Nanobody mutations against a PqqD family protein

A glutamate sits in a short loop between two strands of the target, a PqqD family protein from Rhodospirillales, and puts a negative charge beside a patch of valines and methionines. The binder facing it is a 120-residue nanobody. All structures here are computed, and each change in binding is a model's estimate of the interface rather than a measurement.

Target sequence: MAAMDLDTVVAQCAGLVMADIGGNQKALMDVETGTYFVLNPLGADIWARLETPRRVADLCEELCTAYAVEREICRADTLAFLGRLQRDNLVRADHAQASQAA

Starting nanobody, numbered sequentially and not by an antibody scheme: QVQLQESGGGLVQAGGSLRLSCAASGRTSSIVGMAWFRQTPGKEREFVAAISWKKGLTLYADSVKGRLTISRGNAKNTVSLQMNVLKPDDTAVYYCAAIPSSSISGDMYWGQGTQVTVSS

The two are predicted to dock like this:
């Protein structure tokens, strides 16, 4: 399992189904294992932003703007959260050579 | 490689019931569960219910909980969606989906859809 950093491209894993369950929360189920997870409103927002693969740095910039959070705190919190999702097999890391070219 | 055929849609009065069915055929050995989605014109496809083959566990959208029930059909590789106390807001095209194992890269397999129309 590759370590996650700001240059990592993150994508939602296959084999998950998801439902809106009220309170701006989402329930996710891994259909093969039957395990399910609940994301709180912030986690559900982050999940929605991953409907297409995203570079972690780009995701962080959006979140910093949306929630008016200091950049280094936002980066640390976002990386920690994505790491938890990765450990639960909800997202995958893609260390493709995705550098930002202007 | 997996074909899905829905049946059971139609026109029904509000408060009525319908039972949708879906059968999967083809290369079904990698399928780990099935789901129902629905779509109204101009909106994105909405999750309705899913069932895991191995565990029999289910997940429902809040909007349908208690009224719609997903279950395995009696025939191999089939699922049903029992729809009770139908509301006009349930009017949509209902799509069956087959979910492949997460160890295999690939998208869900989709049926052609069956129209459900609930009149007031």
């Amino acid at each position: 399992m590759a370590a996650m950093d700001l240059d990592t491209v993150v994508a939602q894993c296959a084999g998950l189904v998801m439902a809106d369950i009220g309170g701006n929360q989402k329930a996710l189920m891994d259909v093969e294992t039957g395990t399910y997870f609940v994301l709180n409103p912030l986690g559900a927002d982050i999940w929605a932003r991953l409907e297409t693969p995203r570079r972690v740095a780009d995701l962080c910039e959006e979140l910093c703007t949306a929630y008016a959070v200091e950049r280094e705190i936002c980066r640390a919190d976002t990386l920690a959260f994505l790491g938890r999702l990765q450990r639960d097999n909800l997202v995958r890391a893609d260390h493709a050579q995705a550098s930002q070219a202007a | 490689q997996v074909q899905l055929q829905e049946s059971g849609g139609g026109l029904v009065q509000a408060g009525g019931s319908l039972r949708l069915s879906c059968a999967a055929s083809g290369r079904t050995s990698s399928i780990v569960g099935m789901a129902w989605f629905r779509q109204t014109p101009g909106k994105e496809r909405e999750f309705v219910a899913a069932i895991s083959w191995k565990k029999g566990l289910t997940l429902y959208a809040d909007s349908v909980k208690g009224r719609l029930t997903i279950s395995r059909g009696n025939a191999k590789n089939t699922v049903s969606l029992q729809m009770n106390v139908l509301k006009p807001d349930d009017t949509a095209v209902y799509y069956c989906a087959a979910i492949p194992s997460s160890s295999i890269s690939g998208d869900m397999y989709w049926g052609q859809g069956t129209q459900v129309t609930v009149s007031s």

The glutamate is target E32, and in the starting model it hydrogen bonds to S101 and S102 of the binder's CDR3. Binder F47, A50, L59 and I99 gather around target V17, while binder V32, S52 and I99 meet target V31. Each variant is compared with the working design, the best one so far.

G33H, in the binder's CDR1, is predicted to be very harmful. The glycine only grazes target V31, and with histidine the model finds no reliable placement for the nanobody. There is probably too little room for a ring.

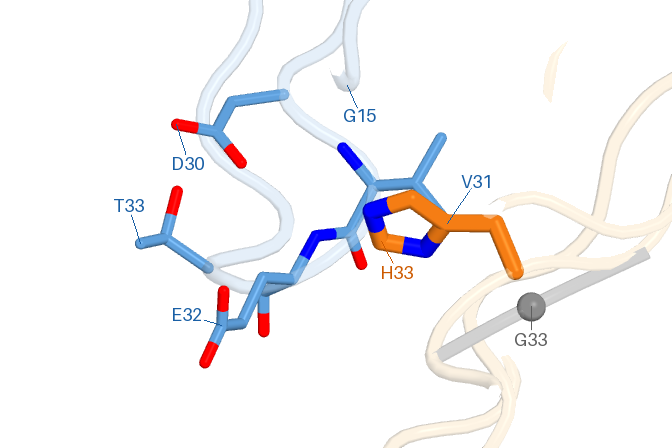
G33H overlaid on the earlier pose near target V31 and E32, with the old residue gray, the new one orange and target residues blue. Dashes in these pictures mark polar contacts in a single prediction; the text counts only contacts that most of the models share.

With I99Q in CDR3, predicted affinity is much lower. The isoleucine lies against target G15, V17 and V31, whereas the glutamine variant has no dependable pose. A flexible, polar amide is likely a poor cover for this nonpolar patch.

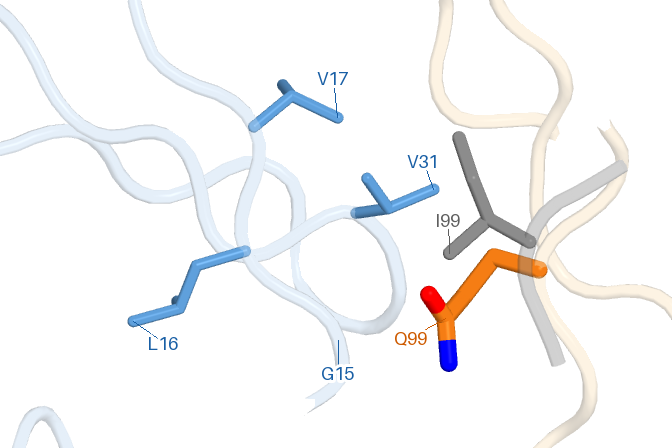
I99Q beside target G15, V17 and V31.

V32G in CDR1 is predicted to be harmful. Binder V32 rests against target V31 and E32, and without it the docking becomes uncertain. Glycine removes that side chain and may also loosen the loop.

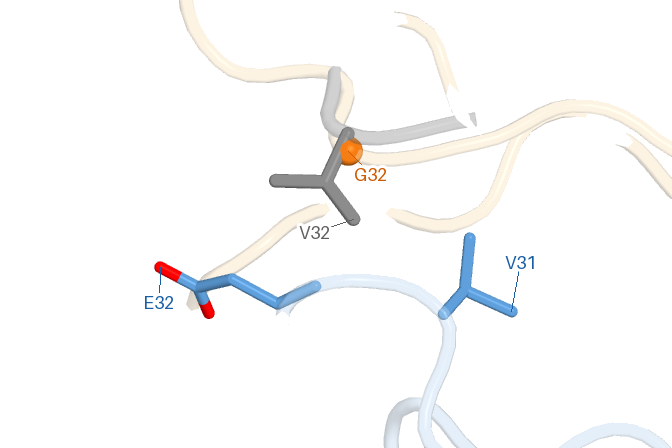
V32G overlaid on the earlier pose, with target V31 and E32.

S102T in CDR3 gives a far lower predicted affinity. The serine hydrogen bonds to target E32 through both backbone and side chain. Threonine keeps a hydroxyl, yet the complex is no longer modelled convincingly, perhaps because the branching methyl crowds the site or strains the loop.

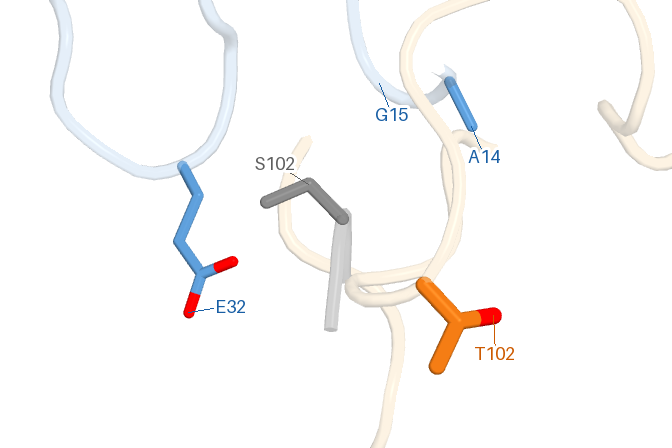
S102T overlaid on the earlier pose, with target A14, G15 and E32.

L59N, in CDR2, is predicted to be strongly harmful. The leucine spans target V17, M18, A19 and M29, and no trustworthy pose emerges with asparagine. The amide has a similar shape but presumably cannot replace hydrocarbon on this greasy surface.

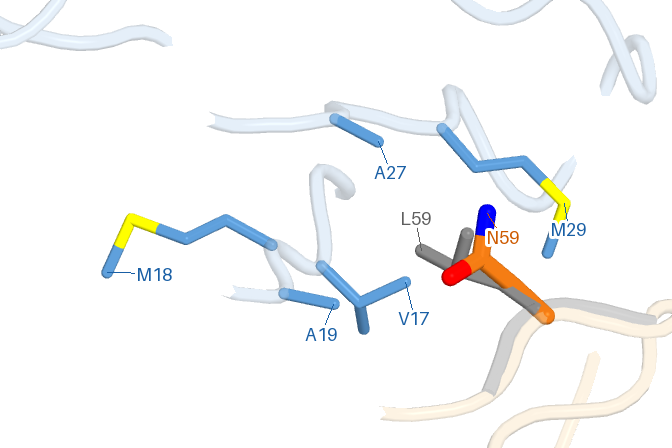
L59N overlaid on the earlier pose, with target V17, M18, A19 and M29.

Next door, T58R is predicted to be harmless, with no clear gain. The threonine only brushes target M29, and the arginine makes no lasting contact. Binder K55 and L57 pick up contacts while A50 loses target V17, with little net effect. The working design keeps threonine.

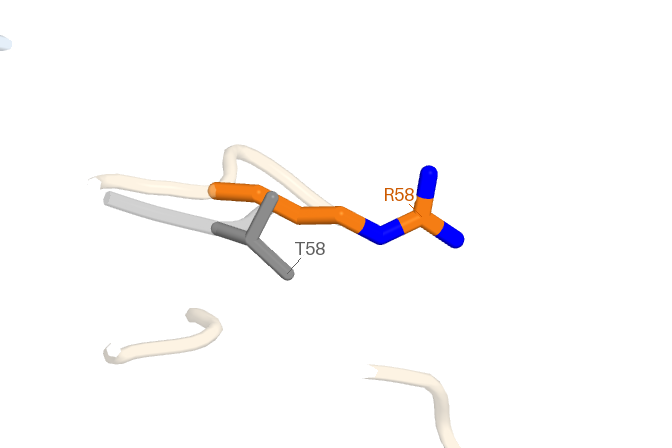
T58R, with no target residue near enough to be drawn.

Predicted affinity is far lower for S102D. In place of the serine's hydrogen bonds to target E32, there is no reliable binding mode. Aspartate brings a negative charge toward the glutamate, so repulsion is a likely cause.

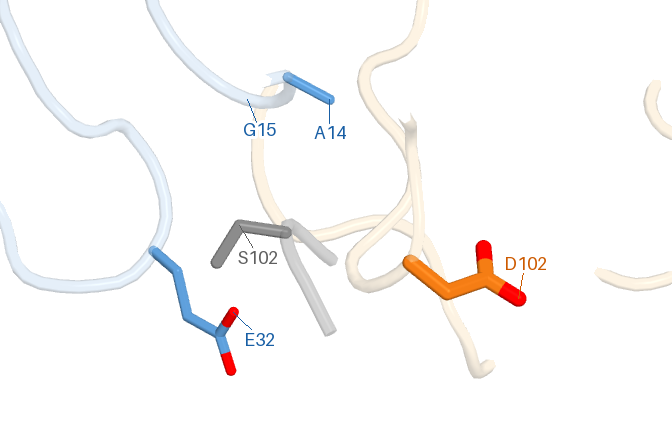
S102D overlaid on the earlier pose, with target A14, G15 and E32.

S103P, also in CDR3, is predicted to be very harmful. The serine hardly reaches target E32, so its contacts do not explain why the proline variant fails to settle on the target. Proline may distort the backbone that positions binder S102.

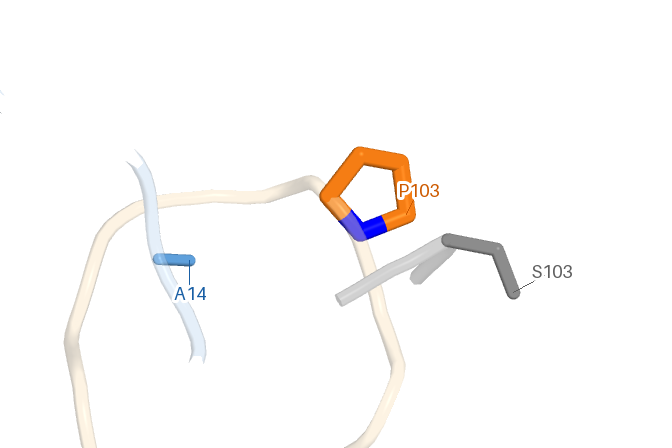
S103P overlaid on the earlier pose, with target A14.

S101P is predicted to be helpful. The serine's hydrogen bond to target E32 gives way to a faint touch, while binder K54 gains contact with target T33, and binder L57 with target M29 and T35. Proline may stiffen CDR3 in a favorable shape, outweighing the lost bond. S101P enters the working design.

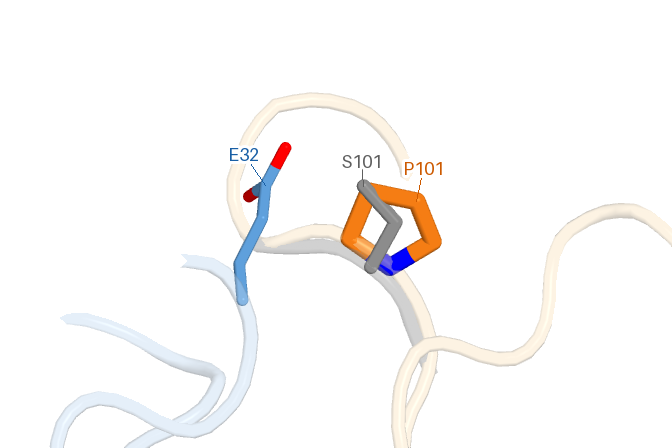
S101P beside target E32.

With S52I in CDR2, predicted affinity is much lower. The serine nestles against target V31 and hydrogen bonds to its backbone, and the isoleucine variant cannot be placed with confidence. Isoleucine has no hydroxyl for that bond and is probably too bulky here.

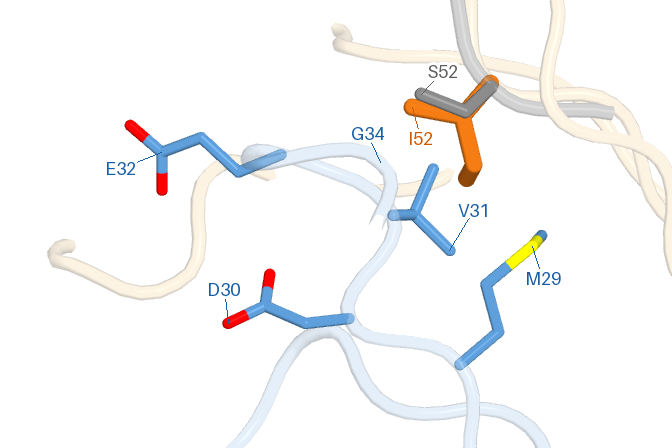
S52I overlaid on the earlier pose, with target M29, V31 and G34.

L57S, further along CDR2, gives a higher predicted affinity. The leucine lies across target M29, G34, T35 and Y36. Serine keeps contact with G34 and Y36 and adds a hydrogen bond to the G34 backbone, while the pose shifts and binder K54 leaves target T33. A small polar side chain seems to suit this exposed strand edge. The working design becomes L57S/S101P.

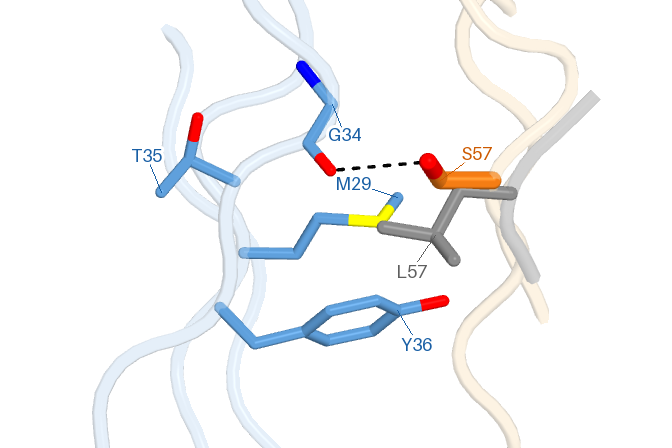
L57S with target M29, G34, T35 and Y36.

G106V in CDR3 is predicted to be harmful. The glycine skims target A14 and the valine skims target M18, while binder F37 gains contact with target A19. These changes do not account for the loss, though the loop may need glycine's flexibility.

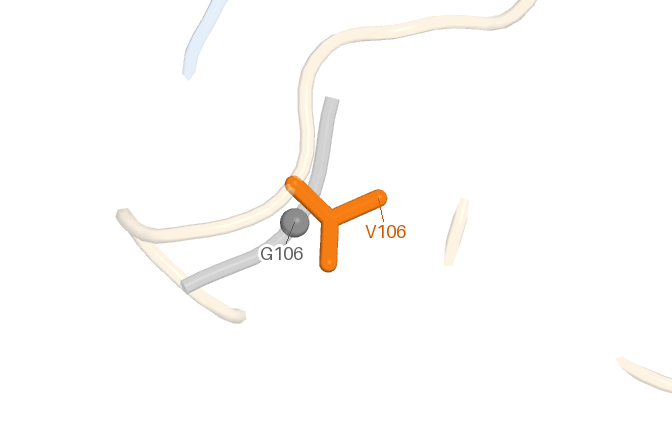
G106V, with the old binder overlaid on the new pose and no target residue near enough to be drawn.

S102N leaves predicted affinity about the same and is not kept. At this stage the serine holds target E32 through its backbone. Asparagine preserves that bond and adds one to target D30. Being neutral and unbranched at its first carbon, it may avoid the problems of aspartate and threonine, although those were tested on an earlier design.

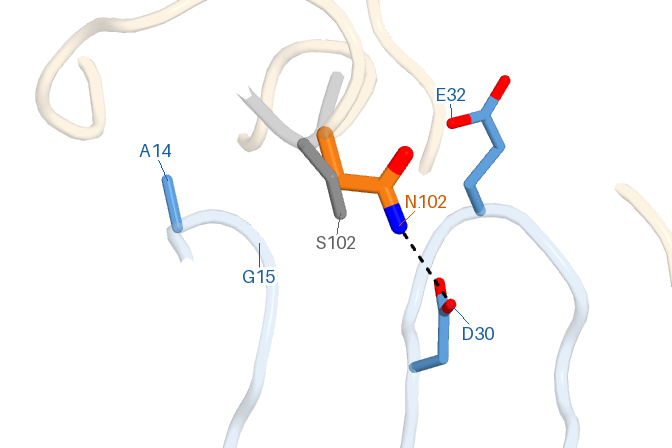
S102N with target G15, D30 and E32.

A50F in CDR2 is predicted to be severely harmful. The alanine touches target V17, and with phenylalanine the pose becomes unreliable. Although the surface is nonpolar, the space probably fits little more than a methyl group.

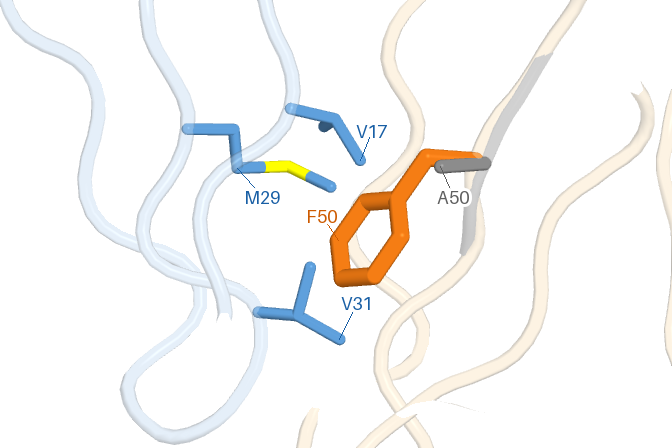
A50F overlaid on the earlier pose, with target V17, M29 and V31.

Predicted affinity is higher with I99Y. By now the isoleucine contacts only target V31, and tyrosine reaches target G15 as well. A flat ring can lie over the backbone that glycine leaves open, offering a broad nonpolar face that glutamine lacks. The working design becomes L57S/I99Y/S101P.

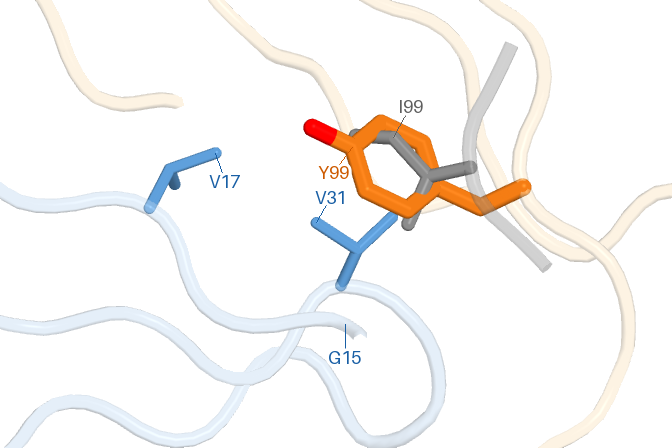
I99Y with target G15, V17 and V31.

L59I is predicted to be harmful. Isoleucine retains the leucine's contacts with target V17, A19 and M29, but trades M18 for A27. Together with L59N, this suggests that the position needs leucine's shape as well as its hydrophobicity.

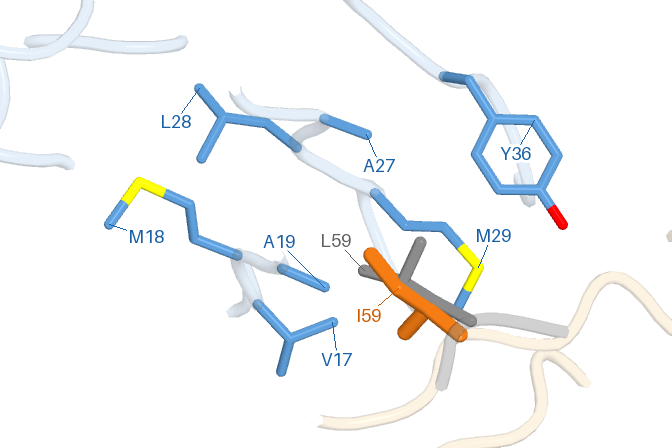
L59I with target V17, M18, A19, A27 and M29.

For G33D, predicted affinity is far lower. The glycine's slight contact with target V31 is replaced by an uncertain pose, as with histidine. Crowding would explain both results, and aspartate may also be repelled by target D30 and E32.

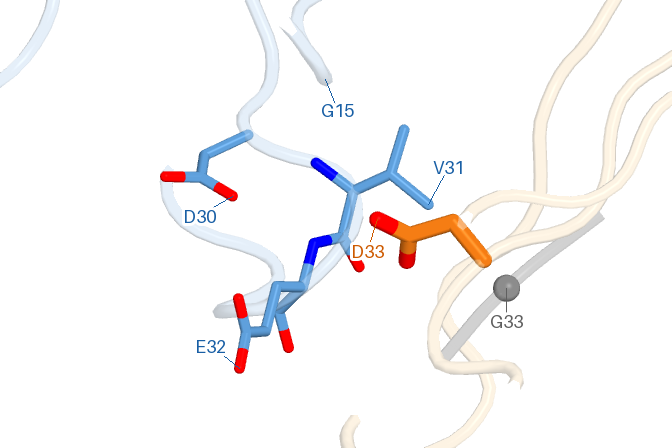
G33D overlaid on the earlier pose, with target D30, V31 and E32.

S57V is predicted to be highly harmful. Valine still touches target G34 and Y36 and adds M29, but loses the serine's bond to the G34 backbone. Binder L59 gains target Y36, while binder S52 loses its own bond to G34 and its packing against V31, and K55 also leaves G34. Since serine beats both leucine and valine, polar anchoring appears to matter more here than nonpolar contact.

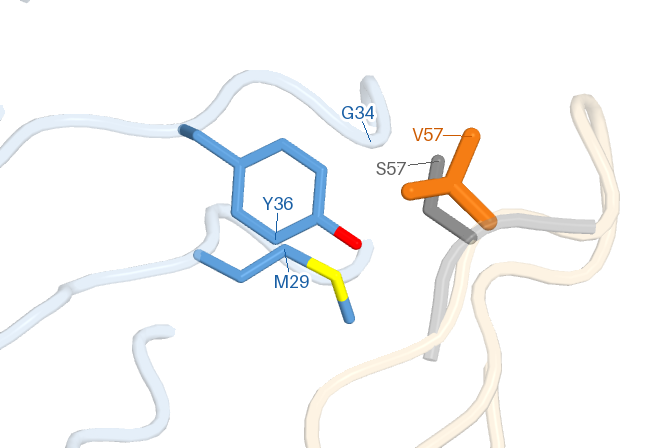
S57V with target M29, G34 and Y36.

T58M is predicted to be harmless but no better, and it is not kept. Threonine and methionine make the same backbone hydrogen bond to target Y36. As with arginine, the side chain seems to contribute little.

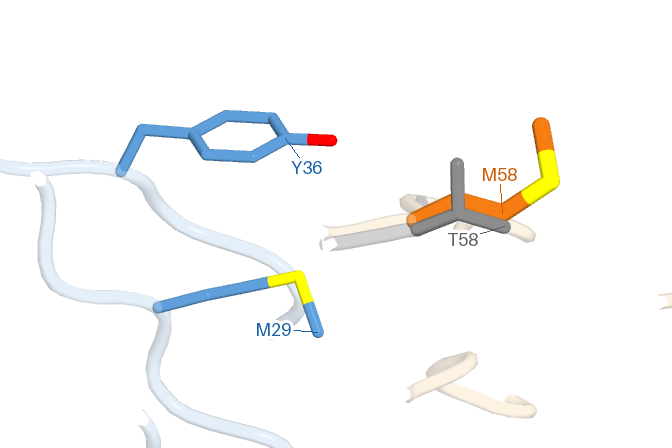
T58M with target M29 and Y36.

The best design overall is L57S/I99Y/S101P, with a confidently modelled interface and a much higher predicted affinity than the starting nanobody.

Final sequence: QVQLQESGGGLVQAGGSLRLSCAASGRTSSIVGMAWFRQTPGKEREFVAAISWKKGSTLYADSVKGRLTISRGNAKNTVSLQMNVLKPDDTAVYYCAAYPPSSISGDMYWGQGTQVTVSS

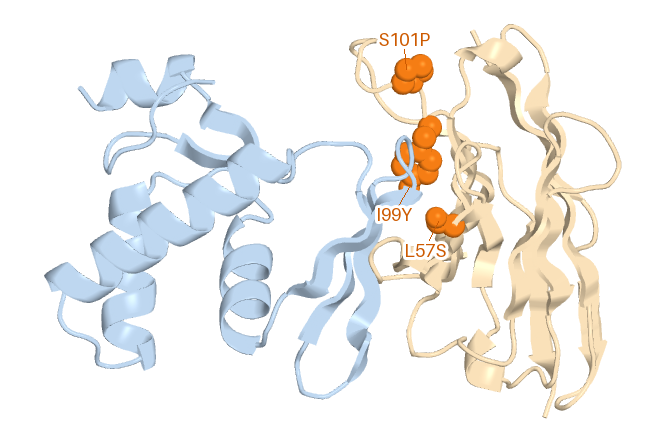
The whole final complex, with the target pale blue, the binder pale orange and the side chains that differ from the start as orange spheres.

Against this target, the predictions favor closely fitted nonpolar residues over the strand surface. Binder L59 covers target V17, M18, A19 and M29, joined at V17 by the untested F47 and the small A50, while the ring of binder Y99 covers target G15 and V31. Along target V31 to Y36, they favor small hydroxyl side chains at binder 52 and 57 that bond to the backbone. Target E32 is best met by valine at binder 32 and serine or asparagine at 102, with proline at 101. Position 58 bonds through its backbone and tolerates varied side chains.

The predictions argue against added bulk at binder 33, 50 and 52, amides at 59 and 99, and negative charge near target D30 and E32. They also disfavor proline at 103 and the beta-branched replacements tried at 57, 59, 102 and 106.